# Reading a Minibinder Interface, One Mutation at a Time

The target is a GNAT family N-acetyltransferase from Coprobacillaceae: MEVREICLAHVKEISQLFNEIFSREPWNDEWNEEDLSIYMHDLVGNRLSLSIGLYDGDQLIGIALGRIKHWYNGREFWIDEFGIMTDEQSKGLGSQFMDLVVDYTKKRGIDRIMLITEREFPAYYFYQKNGFKEQSSQVVFMKQY
The starting binder, a 74-residue minibinder: DRLVREAERAFAILRYLGEQGYLPFQSARAYRRFYDAYRRYRAGEIGEDDPDFSPEKVRSVLAFAEEQLARYLQ

Every structure and every binding effect described here is computed; none has been measured in a laboratory.

## 1. L23A + Q26N

Binder L23 sits in the loop between helices 1 and 2. It packs on target F82, G83 and F126, and its backbone hydrogen-bonds to target Q89. Binder Q26, in the same loop, has no steady partner. What happens when L23 shrinks to alanine and Q26 becomes asparagine?

The variant ranks better and becomes the running best. A23 keeps the backbone bond and touches target F82 and I84, while N26 now packs on target W27. Nearby, the backbones of binder Q20 and G21 pair with those of target G92 and G94. The smaller side chain may let the loop settle closer, though the two mutations can't be separated.

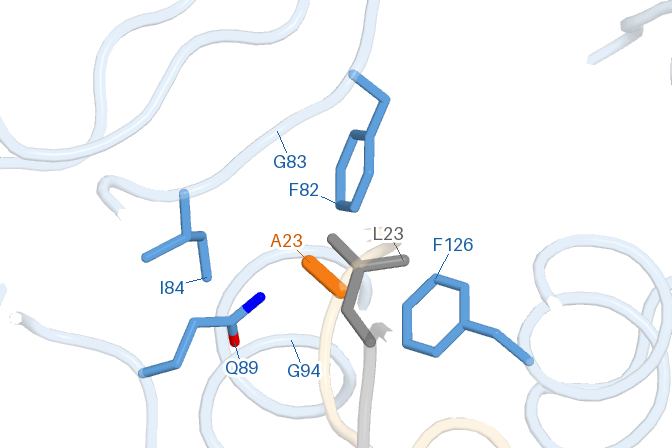
L23A beside target F82, I84, Q89 and F126, with the old side chain in gray, the new one in orange and the target's residues in blue. The close-ups each come from a single predicted structure, whose polar contacts are dashed; the discussion ignores those that don't recur across predictions.

## 2. G18I + R32K

Binder G18, on helix 1, only grazes target Y125, F126 and K129. Binder R32, on helix 2, forms a salt bridge with target E118 and packs on F121. Can the first position take a bulky side chain while the second keeps its charge in a different shape?

This one falls far behind in the prediction, and the running best stays. Neither I18 nor K32 gets a placement that can be trusted, so the contacts explain little. Isoleucine's bulk is one possible cause, but K32 arrived with it.

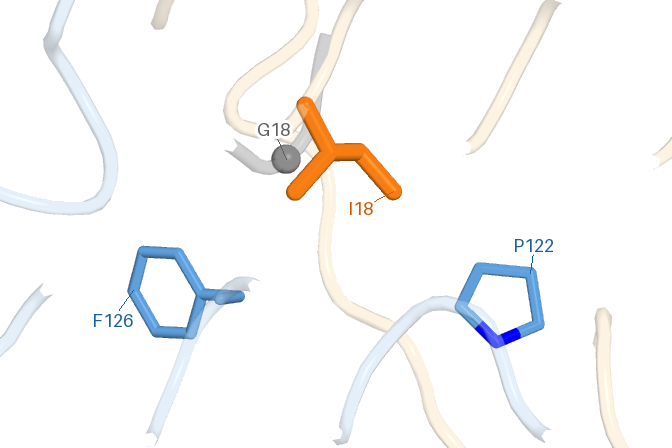
G18I on helix 1, shown with target P122 and F126.

## 3. P24A

Binder P24, in the loop, packs on target F82, A123 and F126. How much of that proline does the interface use, if alanine stands in for it alone?

Computed binding goes down by a large margin, so P24 remains. A24 makes only faint contact with target I84 and Q89. The neighbors move too: A23 loses its packing on F82 and I84, and Q20 loses its backbone bond with G92. Alanine probably offers too little nonpolar surface to hold this stretch in place.

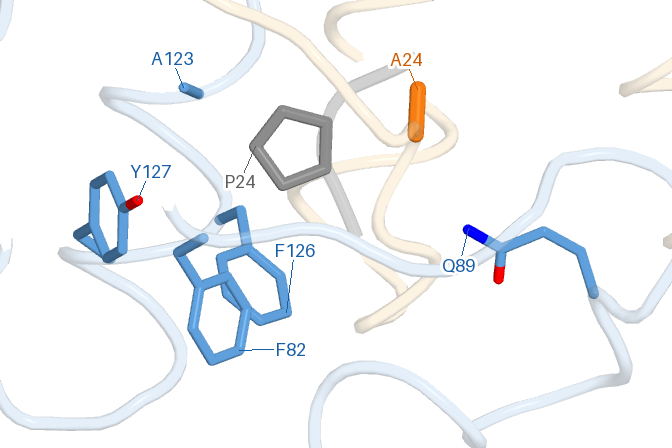
P24A in the loop, with target F82, Q89, A123 and F126.

## 4. E19P + Y22R

Binder E19, near the end of helix 1, lightly touches target Y125 and K129. Binder Y22 packs on target Q89, S90 and K91, and its side chain hydrogen-bonds to the backbone of K91. What if they become proline and arginine?

The variant is predicted to bind far more weakly, and the running best is unchanged. Neither new residue is placed with confidence. Arginine would bring positive charge toward the positive K91, which may hurt, but the proline could matter just as much.

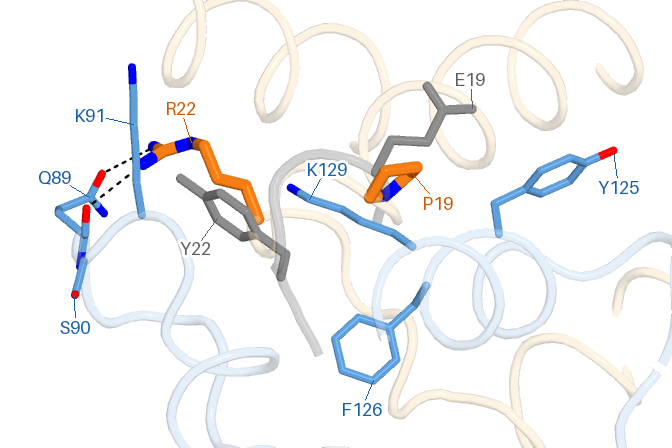
Y22R and E19P, with target Q89, S90, K91, Y125 and K129.

## 5. P24T + F25V

Here P24 is replaced again, this time together with its neighbor. Binder F25 packs on target T86 and Q89, and its backbone hydrogen-bonds to W27. Will threonine and valine, both smaller, hold the loop?

They rank far worse, and the running best carries on. T24 barely meets target Q89. V25 packs on W27 but gives up T86, Q89 and the backbone bond. A23 shifts from F82 and I84 to F126. Lost nonpolar surface is a likely reason, shared between two mutations.

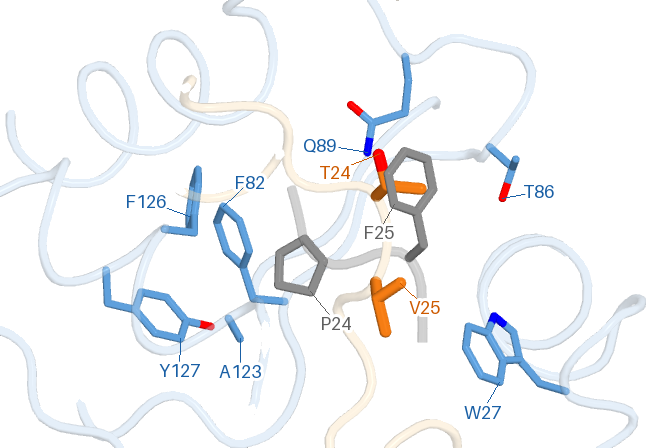
F25V and P24T, with target W27, F82, T86, Q89, A123 and F126.

## 6. P24R

What about a long, charged side chain at position 24, with nothing else altered? The proline it replaces still packs on target F82, A123 and F126.

Again the variant comes out far behind, and P24 stays. The model finds no dependable position for R24, so its contacts cannot be read. A charged group is plausibly a poor substitute where proline met mostly nonpolar side chains.

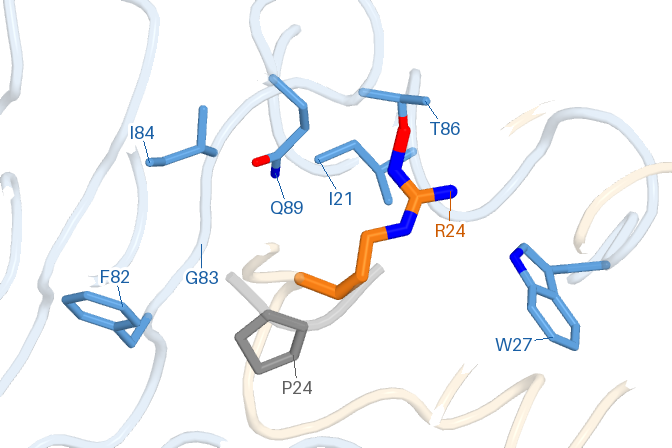
P24R in the loop, with target I21, W27, F82, I84, T86 and Q89.

## 7. Y22I + F64L

Binder Y22 still packs on target Q89, S90 and K91 and bonds to the backbone of K91. Binder F64, on helix 3, packs on target P26 and T86. Could both aromatic residues give way to aliphatic ones?

Computed binding drops sharply, and neither mutation is kept. I22 holds on to K91 alone, while L64 packs on P26 and W27 but not T86. A23 also loses its backbone bond to Q89. Isoleucine cannot supply the hydrogen bond that tyrosine's hydroxyl makes possible, which may be part of the cost.

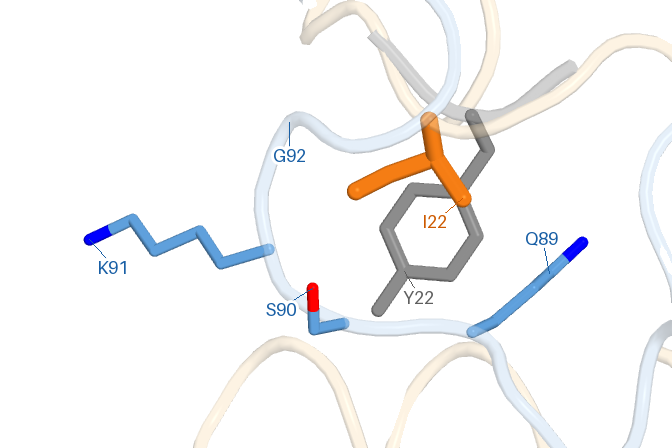
Y22I in the loop, with target Q89, S90, K91 and G92.

## 8. F64I + R71E

F64 is tried again, now alongside binder R71, also on helix 3, which hovers near target T86 and D87. What follows if the phenylalanine becomes isoleucine and the arginine's charge is reversed?

The pair ranks far worse, leaving the running best in place. No reliable pose emerges for either new residue. A negative side chain near the negative D87 is expected to be unwelcome, but the loss of the aromatic ring cannot be ruled out as the cause.

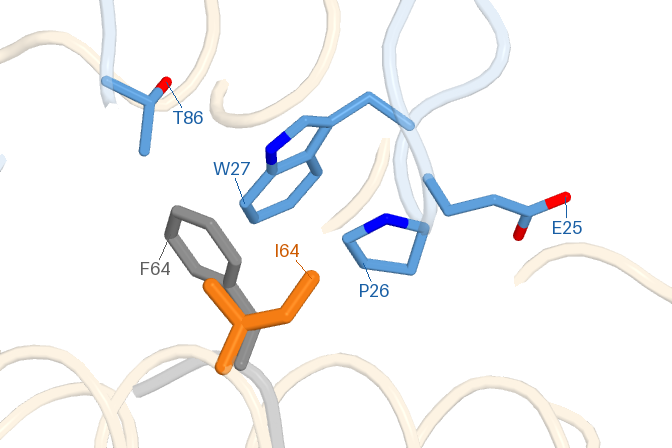
F64I on helix 3, with target E25, P26, W27 and T86.

## 9. Y22S + Y72R

Binder Y72, near the end of helix 3, packs on target K91, the same lysine that Y22 reaches from the loop. What if Y22 becomes a small serine and Y72 a positive arginine?

Predicted binding is weaker, and the running best holds. S22 and R72 make only slight contact, and A23 loses its bond to Q89. Two tyrosines leave K91 at once, and arginine would be expected to repel a lysine, so the blame stays shared.

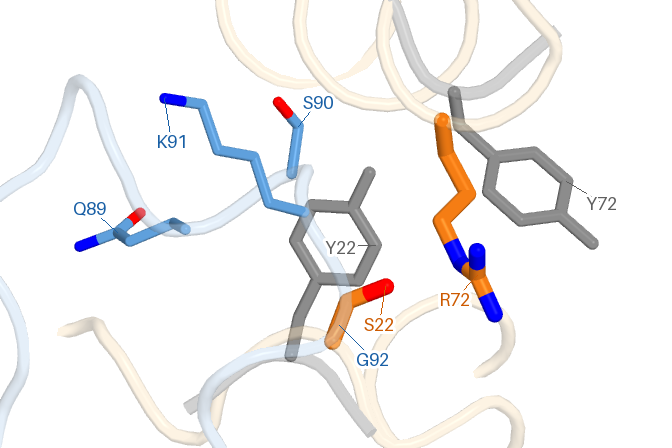
Y22S and Y72R, with target Q89, S90, K91 and G92.

## 10. Y72D

Now position 72 changes alone, and the new side chain is negative. Does K91 prefer aspartate to the tyrosine that packs on it?

Yes, in the prediction: this variant ranks better and becomes the running best. D72 forms a salt bridge with target K91. Opposite charges attract, which is the likely reason, and no second mutation clouds the reading.

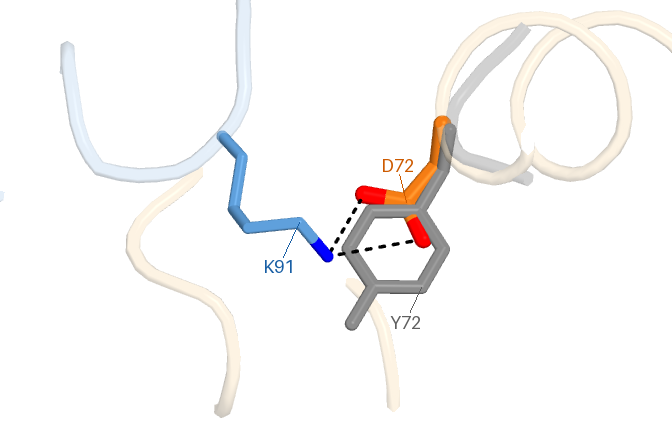
Y72D on helix 3, with target K91.

## 11. R32Q + F64M

Binder R32 holds its salt bridge with target E118 and its packing on F121; F64 still packs on P26 and T86. Can neutral glutamine and flexible methionine do the same work?

Not quite: the variant comes out behind, and both originals stay. Q32 hydrogen-bonds to E118 and still packs on F121. M64 takes up P26 and W27 but drops T86, and R71 loses its bond to T86's backbone. Giving up the charge at 32 may weaken the hold on E118, though M64 may contribute.

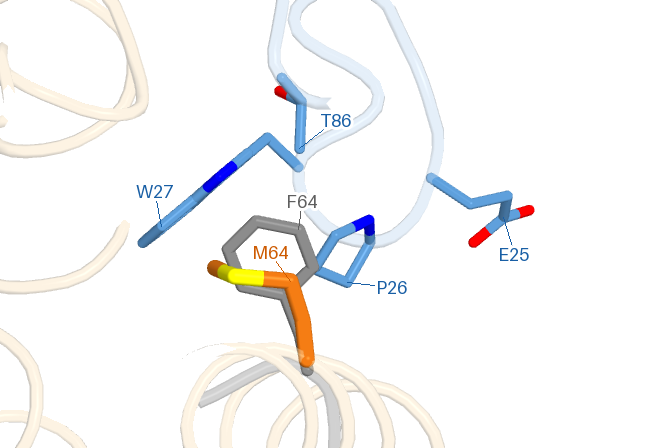
F64M on helix 3, with target E25, P26, W27 and T86.

## 12. E19A + Y22E

With D72 facing K91, would a second negative residue at position 22 help? E19, which brushes target Y125 and K129, becomes alanine in the same variant.

Binding is predicted to be much weaker, and the running best survives. A19 brushes the same residues as before, but E22 packs only on S90, and D72 loses its salt bridge with K91. Glutamate lacks tyrosine's aromatic surface, a plausible part of the loss.

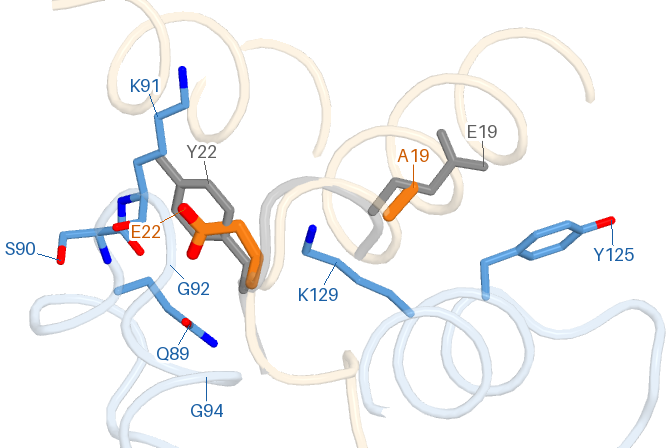
Y22E and E19A, with target Q89, S90, K91, Y125 and K129.

## 13. R29N

Binder R29, on helix 2, forms a salt bridge with target D29 and packs on D29 and W31. Is the full charge needed, or will a shorter polar side chain do?

The two rank about the same, so R29 is retained. N29 hydrogen-bonds to D29 instead. That polar link may make up for the lost salt bridge and packing.

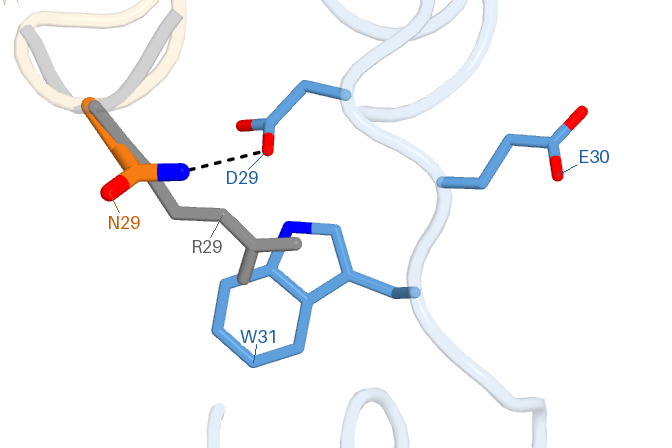
R29N on helix 2, with target D29, E30 and W31.

## 14. L14F + G18A

Binder L14, on helix 1, packs on target W27 and P122. One turn along, G18 barely reaches F126. What do a larger aromatic and a single added methyl group do here?

The variant comes out ahead in the prediction and is the new running best. F14 keeps the same partners, and A18 now packs on Y125 and F126, although P24 loses F82. Extra nonpolar surface against these mostly aromatic neighbors probably helps, but the mutations share the credit.

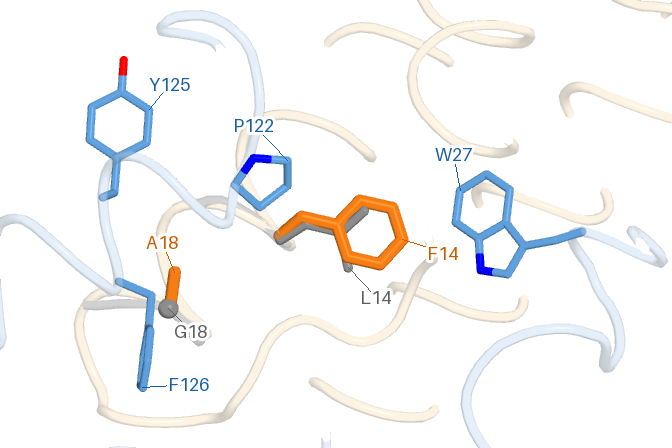
G18A and L14F on helix 1, with target W27, P122, Y125 and F126.

## 15. Y22V + F25S

Position 22 returns, with valine for tyrosine, while F25 becomes a small polar serine. How much aromatic surface can the loop lose?

Computed binding goes down, and the running best remains. V22 packs only on target Q89, S25 has just weak contacts, and D72 loses its salt bridge with K91. Both side chains are smaller than the rings they replace, which may explain the loss.

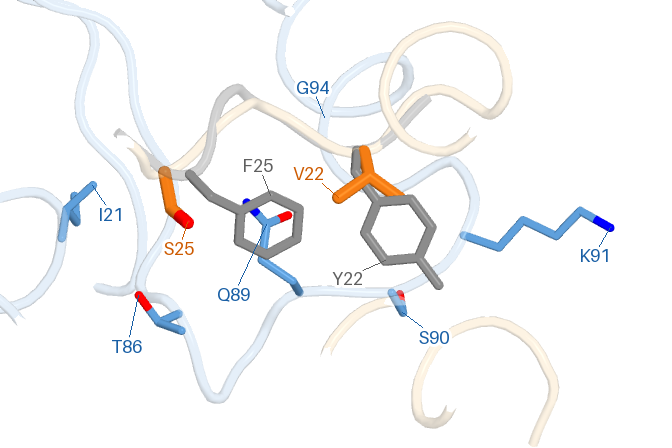
Y22V and F25S, with target I21, T86, Q89, S90 and K91.

## 16. R32P

What if R32 is replaced alone, by proline, in the middle of the contact with E118 and F121?

The variant ranks worse, and R32 stays. P32 still packs on F121, but the salt bridge with E118 is gone. S27 also loses F22, and Y31 loses W27. Proline has no charge to offer E118, a likely part of the cost.

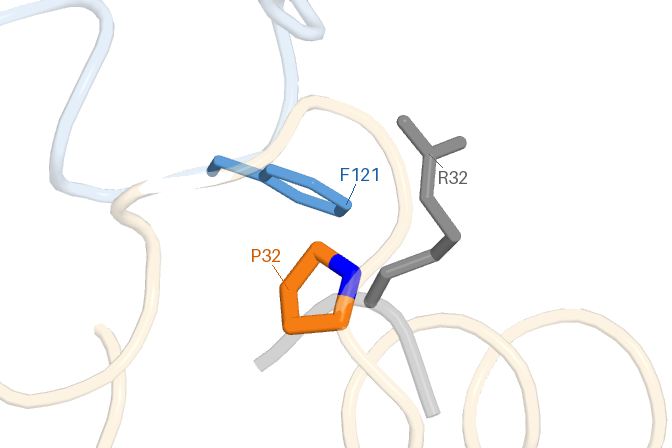
R32P near target F121, with the old binder laid onto the new pose.

## 17. A23L + P24Y

A23 packs on target F82 and I84, with its backbone bonded to Q89; P24 packs on A123 and F126. Would larger side chains at both positions fill the site better?

They come out far behind, and neither is adopted. L23 touches more of the target, including G83, G94 and F126, and keeps the backbone bond. Y24, however, packs on Q89 instead of A123 and F126, and F25 loses T86 and Q89. Perhaps the added bulk crowds the loop.

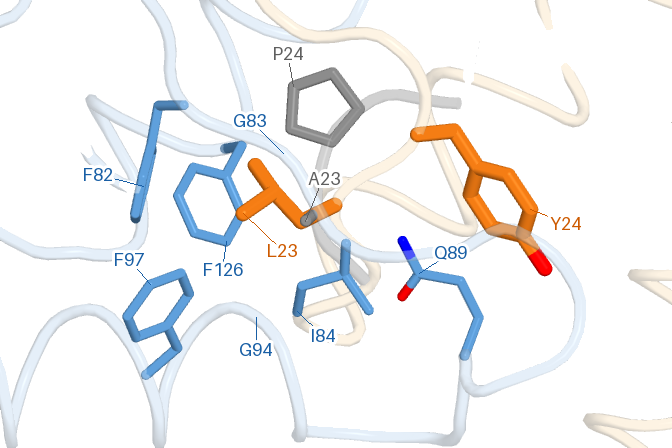
A23L and P24Y, with target F82, I84, Q89, G94 and F126.

## 18. G21H + A30Y

Binder G21 pairs through its backbone with target G94 and S95, and A30, on helix 2, packs on W27 and D29. Can histidine and tyrosine add to that?

The prediction puts this variant far behind, so the running best stands. Yet H21 keeps the backbone bonds and gains contacts with G92, S95 and K129, and Y30 bonds to W27's backbone. E19 does lose its backbone bond to K129, but the contacts don't really explain so large a drop.

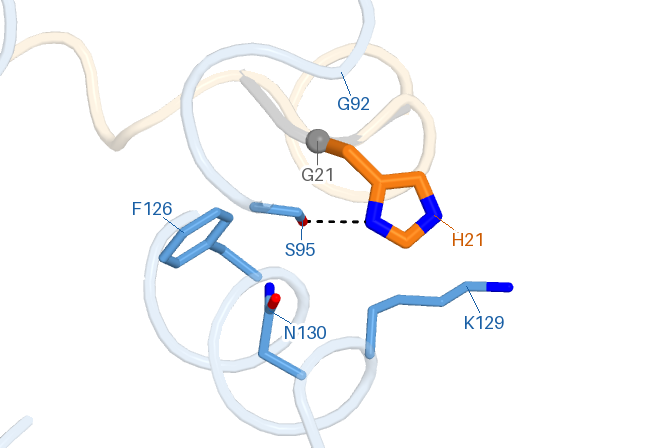
G21H in the loop, with target G92, S95, F126 and K129.

## 19. E19R + F64L

E19's backbone hydrogen-bonds to target K129, and F64 packs on P26 and T86. What do arginine and leucine change?

The variant is predicted to bind more weakly and is set aside. R19 keeps the backbone bond and packs on Y125. L64 packs on P26 and W27 without T86, and Y31 loses W27. Leucine's missing aromatic ring may matter, but R19 is not cleared.

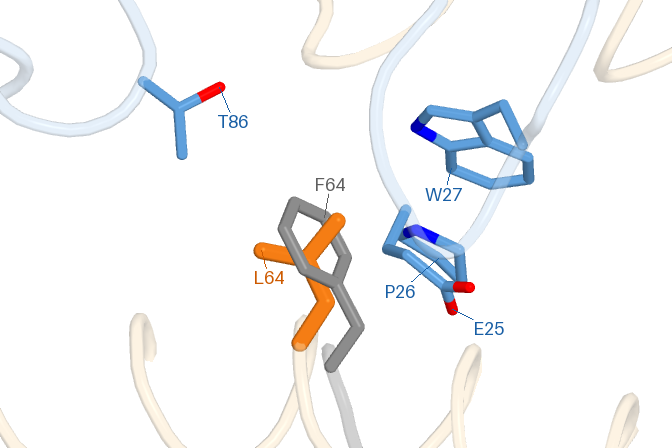
F64L on helix 3, with target E25, P26, W27 and T86.

## What this target wants from a binder

The overall best design carries L14F, G18A, L23A, Q26N and Y72D, and ranks far better than the start: DRLVREAERAFAIFRYLAEQGYAPFNSARAYRRFYDAYRRYRAGEIGEDDPDFSPEKVRSVLAFAEEQLARDLQ

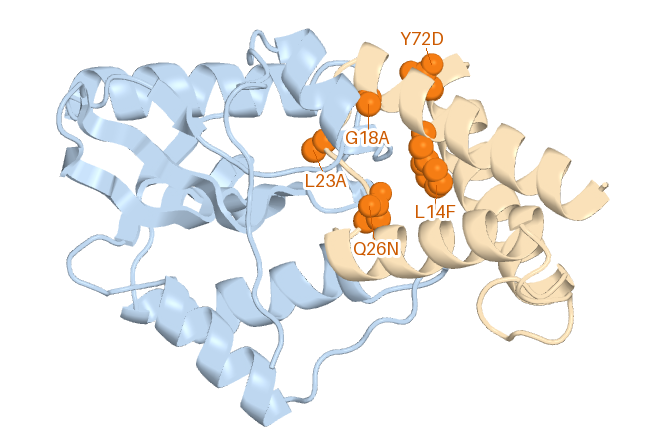
The whole final complex, with the target in pale blue, the binder in pale orange and the side chains that differ from the start as orange spheres.

The predictions favor a snug loop between helices 1 and 2. Position 24 wants proline: alanine and arginine each fail badly alone, and threonine and tyrosine fail in company. Position 22 favors tyrosine over arginine, isoleucine, serine, glutamate or valine, though each came with another mutation. Position 23 seems to suit alanine better than leucine, again only in paired tests. More contact is not always better.

Charge should answer charge. Aspartate at 72, facing target K91, is the clearest gain because it was tested alone. Arginine at 32 suits target E118, and proline there is predicted to cost binding. Position 29 is more forgiving, since asparagine does about as well as arginine opposite target D29.

On the helices, phenylalanine at 64 outranks isoleucine, leucine and methionine, always in paired tests. Phenylalanine at 14 and alanine at 18 look favorable together near target W27, P122, Y125 and F126, while isoleucine at 18 appeared only in a poor pair. The predictions advise against disturbing P24, trimming the loop's aromatics, or placing positive charge near K91.